# A minibinder against a carrier domain

The starting design was a helical minibinder of 87 residues, set against a carrier domain-containing protein from the Terrabacteria group.

Target sequence, possibly one domain of the protein: MPTQQYTEKEVEAILKRQISKEFMYNKPEVILDNQSLLIDEEIIDSLGIFVLISFMEEQFQIKINPDEVLLDNFETIDTIKSLVMSKLGSL

Starting binder sequence: MSARAIRRLAERAGLTYLLRGGSDEAEERAVAVARRKREILSSPEWMRNLERAREERRRRGLPPSPRVEEMIRLREEFLRVLEEEEQ

A model of the two together, with the target as the first chain:
Amino acid sequence: MPTQQYTEKEVEAILKRQISKEFMYNKPEVILDNQSLLIDEEIIDSLGIFVLISFMEEQFQIKINPDEVLLDNFETIDTIKSLVMSKLGSL
Amino acid sequence: MSARAIRRLAERAGLTYLLRGGSDEAEERAVAVARRKREILSSPEWMRNLERAREERRRRGLPPSPRVEEMIRLREEFLRVLEEEEQ
């Protein structure tokens, strides 16, 4: 595994851009911020979680285990960022 | 896997928007996502997390969480569809 260095701000920016592109393509008036409730506000539906997981695993070269796929971990961009940072730190 | 089979899998999984570009790369991505989704949805660990969340709300006297119940239904439906496609 290559040791990729990602700052917290870089992870945040990548996640925000990807979520906007994938799940908010036809909602340009909706403002996405780090505390937006992605599932509760239906920005990411139940199936979209798996699209996002696949993206994160490829982008950051990490593996998210099924026991880490908790609804709380995907509640906001901040919680997703924390999960990614945790996985990067354990490489 | 044929393009037709890929499109049908995506449609049944709710992933047709991944095929918008119509490219081989879009199809490969859709297959990868569907396979990863299957791996996670088939995991006993993931179902135990949902069951734990369901039980916690019951213990607190709260009504069932619509999100948790939807995820459980989605898992059951998706796994059933994938098993039928493989037969």

All structures and outcomes here were computed, and no binding was measured in an experiment.

Binder helix 3 lay across a hydrophobic patch on the target, with its V33, K37, I40 and L41 gathered around target F50. Binder R29 and R36 formed salt bridges with target E22 and E57, respectively. Helix 4 followed the target from P66 to L70, while helix 5 brought M71 and L74 against target S46. Each new design was compared with the incumbent, the best design up to that point.

## The polar edges

The first design carried E70M, and its predicted effect was neutral. In binder helix 5, glutamate and methionine alike only grazed target S46, so the hydrophobic side chain apparently found little to bury. The starting design remained the incumbent.

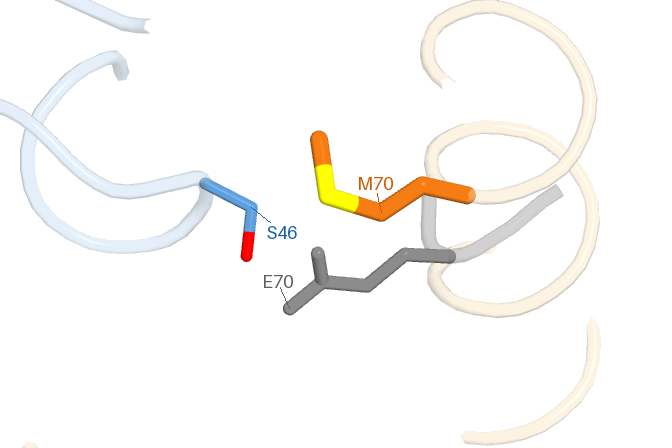
E70M beside target S46, with the old side chain in gray, the new one in orange and the target in blue. Dashes in these pictures mark polar contacts in a single prediction; the text goes by what most predictions agree on, which may be fewer bonds.

E45R, in helix 4, had a negative predicted effect and was dropped. The glutamate had rested against target D67, and the arginine touched both D67 and L70, but formed no salt bridge despite its complementary charge. Elsewhere, binder K37 lost contact with target L47, and binder R36 came near the like charge of target K63. These shifts may have contributed to the cost.

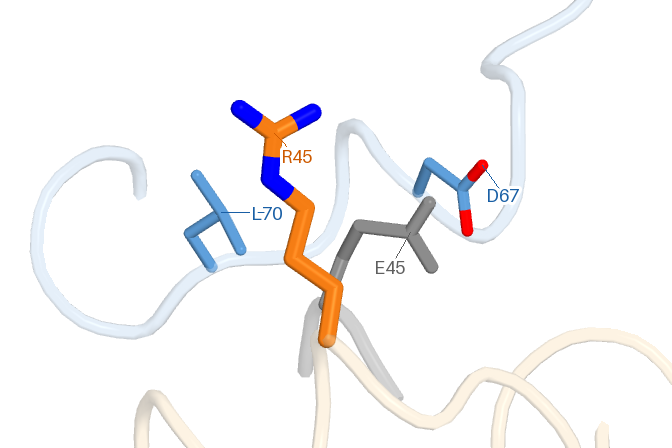
E45R with target D67 and L70, the old binder superimposed on the new pose.

## Around target L47 and F50

For K37M, the predicted effect was strongly positive, and the design became the incumbent. Both side chains reached from helix 3 to target L47 and F50. Lysine brought a charge to this hydrophobic surface, whereas methionine offered similar reach and flexibility without one, probably avoiding the cost of stripping water from a charged group. Binder L15 also gained contact with target L47, and binder I40 with target P66, although helix 4 lost contacts with target D67.

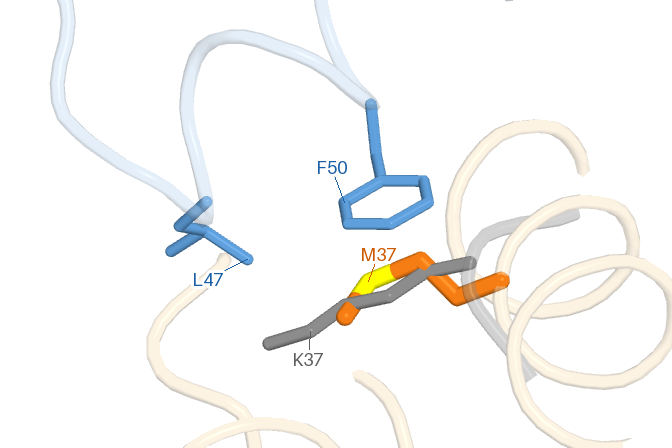
K37M with target L47 and F50.

Adding A13M had a positive predicted effect, and this mutation was also carried forward. The position, in binder helix 1, had only marginal contact with target L47 before and after, so the contacts did not explain the gain.

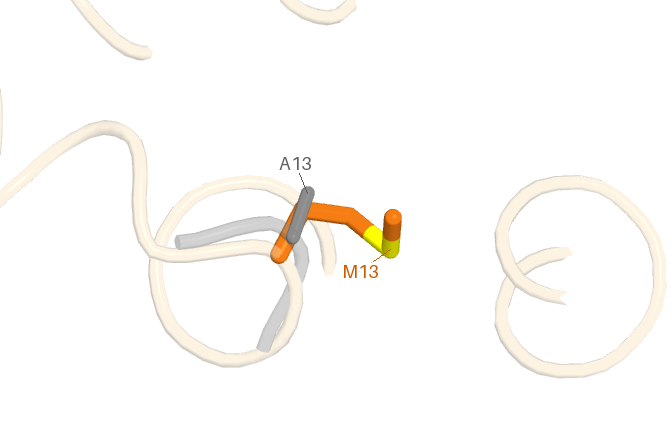
A13M, with no target residue near enough to be drawn.

## Along binder helix 5

E86L was neutral in its predicted effect and was not kept. Near the binder's C terminus, neither glutamate nor leucine made lasting contact with the target, which probably explains the indifference.

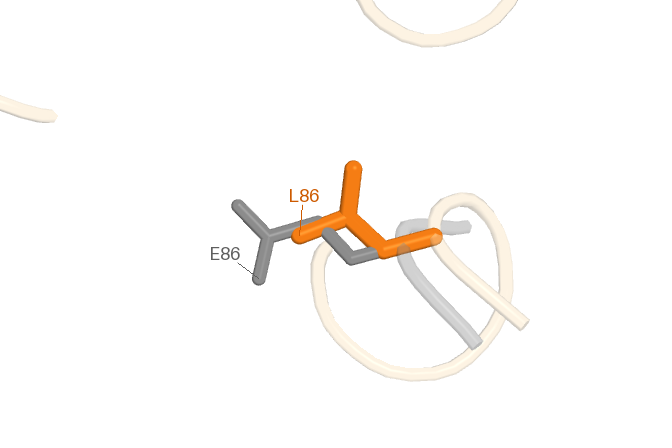
E86L, with no target residue within drawing range.

The predicted effect of L74Y was strongly negative, so the leucine stayed. Both residues lay against target S46, L47 and F50. With the partners unchanged, the cause was uncertain, but a rigid ring with a polar hydroxyl may have fitted poorly in a space that suited leucine.

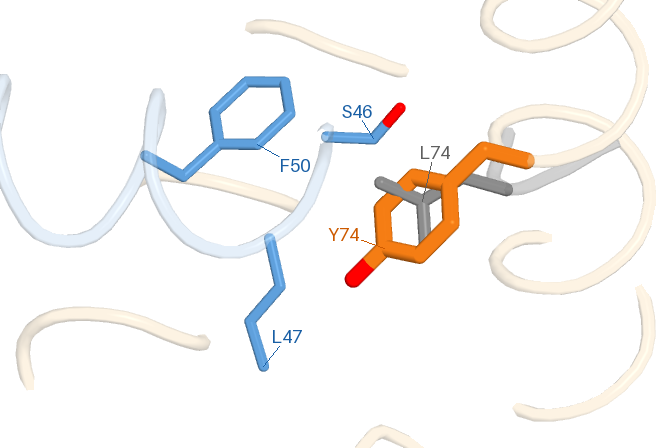
L74Y against target S46, L47 and F50.

## From target E57 to L71

With R36Y in helix 3, the predicted effect was neutral, and the incumbent stood. Tyrosine gave up the salt bridge to target E57 but still touched that residue and kept the hydrogen bond to the backbone of target I64. It also reached target F50 and I53 and removed a positive charge near target K63, which now paired with binder E39. Binder I40, N49 and M71 lost contact with target I53, L70 and I49, respectively, so gains and losses plausibly cancelled.

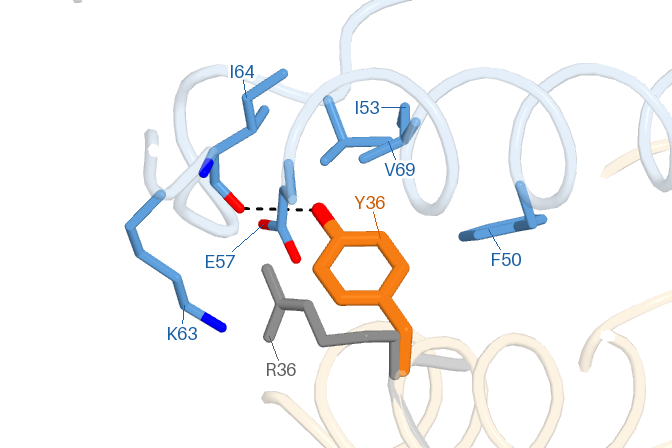
R36Y among target F50, I53, E57, K63, I64 and V69.

The design with V68I showed a neutral predicted effect and was set aside. Valine in helix 5 had only brushed target L71, and the slightly larger isoleucine did no more.

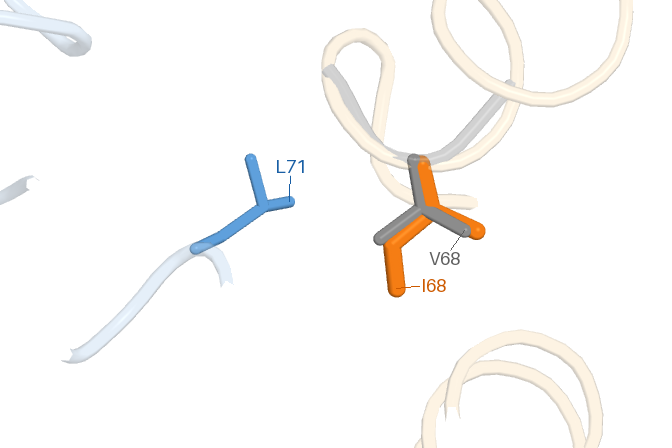
V68I next to target L71.

## The surface from target S46 to F50

M37K had a strongly negative predicted effect and was discarded. The restored lysine touched target L47 and F50, as methionine had, but binder L18, R20 and L74 lost contact with target L47, Y25 and S46, respectively. This reversal showed that methionine still mattered with A13M present, and supported the inference that the patch tolerated charge poorly.

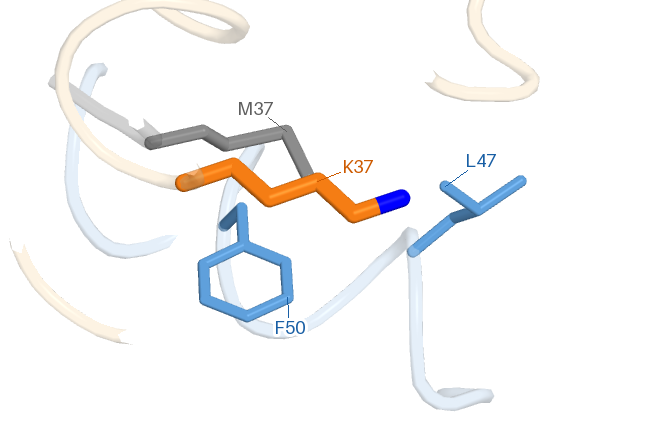
M37K with target L47 and F50.

For E70Y, the predicted effect was negative, and glutamate was retained. In the incumbent, binder E70 now rested against target S46, and tyrosine did the same. Since methionine had been tolerated here in the starting design, the bulky ring was a likelier cause than the loss of charge, though the contacts did not settle this.

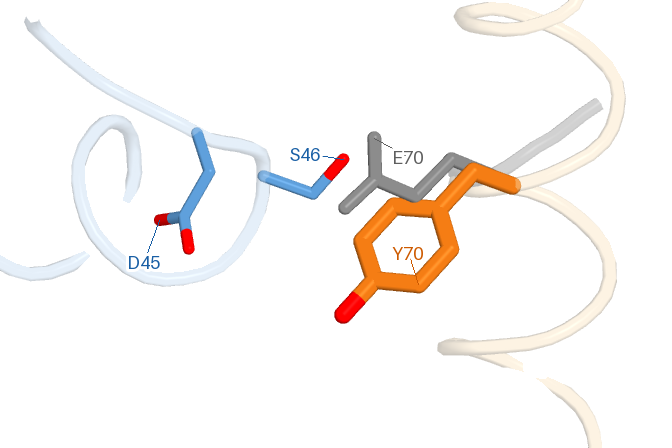
E70Y beside target D45 and S46.

M37F produced a strongly negative predicted effect, leaving the incumbent in place. Phenylalanine still met target L47 and F50, but surrounding contacts fell away: binder L18 with target L47, binder V33 with target F50, and binder I40 with target P66. The rigid ring may have displaced its neighbors, suggesting that shape mattered here as well as hydrophobicity.

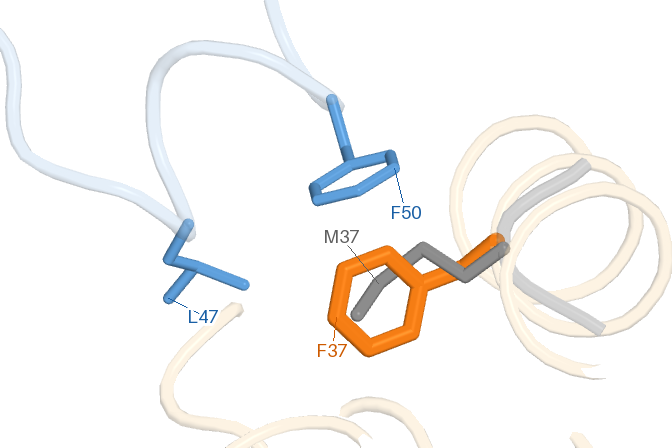
M37F against target L47 and F50.

## Between target F50 and V69

The predicted effect of W46L, in helix 4, was neutral, and the mutation was not adopted. Tryptophan had touched target P66 and V69 and formed a hydrogen bond to the V69 backbone. Leucine kept only the packing against V69, which suggested that the large ring and the hydrogen bond were dispensable.

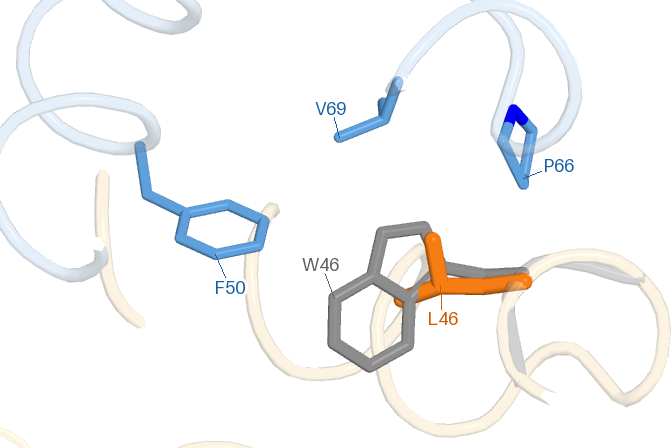
W46L with target F50, P66 and V69.

M37L gave a negative predicted effect, so methionine stayed. Leucine held on to target F50 but no longer reached target L47. Shorter and branched, it seemed less able to span the patch, although as an uncharged, aliphatic residue it cost less than lysine or phenylalanine had.

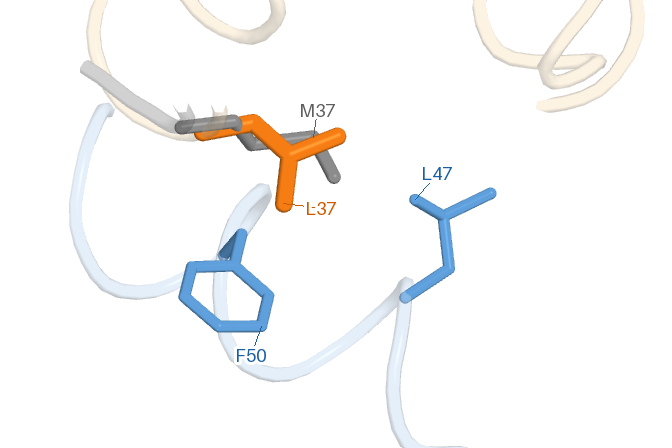
M37L with target L47 and F50.

For E45K, the predicted effect was neutral, and the incumbent was unchanged. By now the glutamate had no persistent target contact, and lysine only skimmed target D67. Together with E45R, this suggested that placing a positive charge near that aspartate was not enough to help.

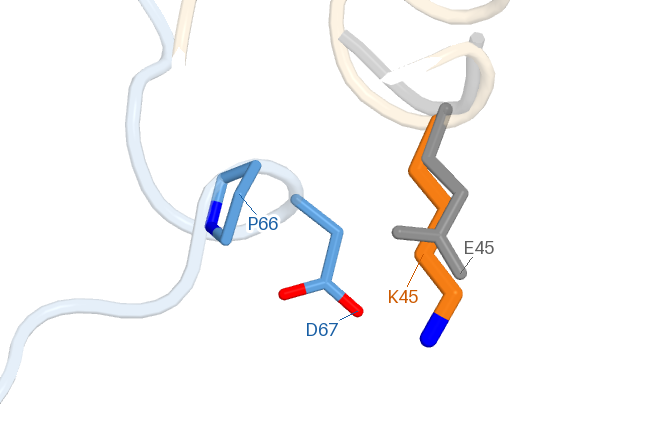
E45K near target P66 and D67.

I40W, in helix 3, was negative in its predicted effect and was not retained. Tryptophan kept the isoleucine's contacts with target F50, I53, P66 and V69 and added I64. However, binder S43 lost contact with target P66, and binder W46 lost its hydrogen bond to target V69, while binder E70 came near the like charge of target D45. The larger side chain probably gained its reach by disturbing the surrounding fit.

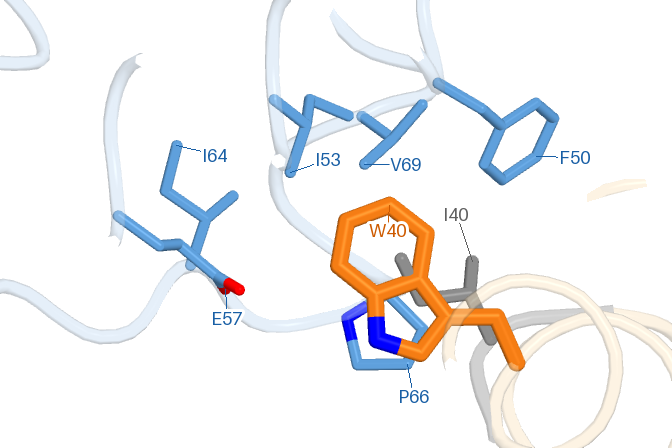
I40W among target F50, I53, E57, I64, P66 and V69.

W46Y had a positive predicted effect, and the design replaced the incumbent. Tyrosine stayed against target V69, gave up the backbone hydrogen bond and the contact with target P66, and gained contact with target F50. Leucine had given up the same interactions without reaching F50, so the contact between aromatic residues was a plausible source of the gain.

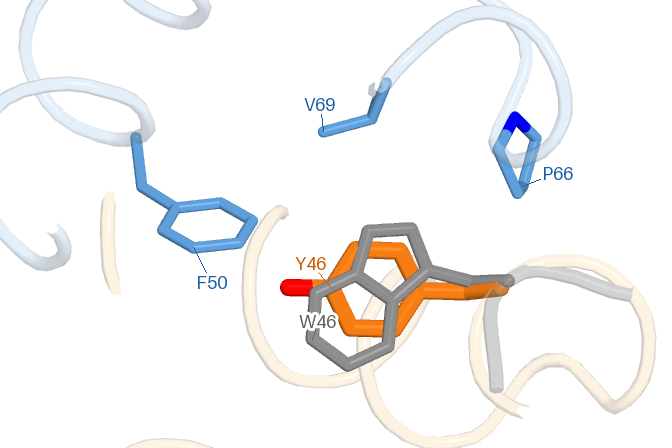
W46Y with target F50, P66 and V69.

## The interface as a whole

The best design overall was A13M+K37M+W46Y. Relative to the start, the combined predicted effect was strongly positive, and the interface was modelled with confidence.

Final binder sequence: MSARAIRRLAERMGLTYLLRGGSDEAEERAVAVARRMREILSSPEYMRNLERAREERRRRGLPPSPRVEEMIRLREEFLRVLEEEEQ

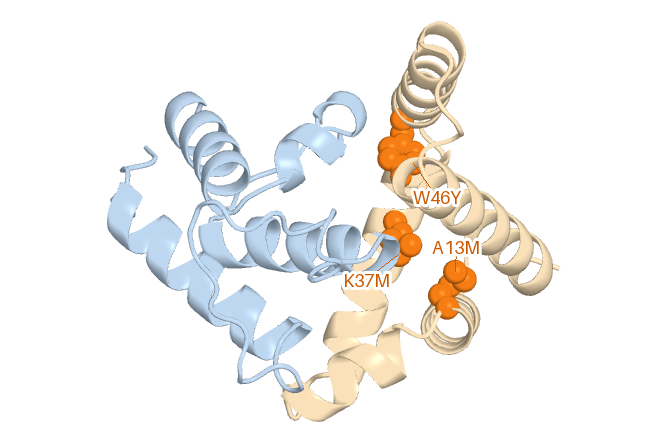
The final complex, with the target in pale blue, the binder in pale orange and the side chains of A13M+K37M+W46Y as orange spheres.

The predictions favored a close hydrophobic fit around target F50, supplied by binder V33, M37, I40, L41, Y46, M71 and L74. The clearest preference was for flexible, uncharged methionine at binder position 37, spanning target L47 and F50. They also favored tyrosine at binder position 46, bridging target F50 and V69, and the medium-sized aliphatic residues I40 and L74. Methionine at binder position 13 helped for reasons that remained unclear.

Around this core, binder R29 and R36 paired with target E22 and E57, and binder N49 and R67 formed hydrogen bonds to the target backbone. Of these, only R36 was varied, and tyrosine served about as well. The predictions argued against lysine, leucine or phenylalanine at binder position 37, against bulky aromatic residues at 40, 70 and 74, and against arginine at 45.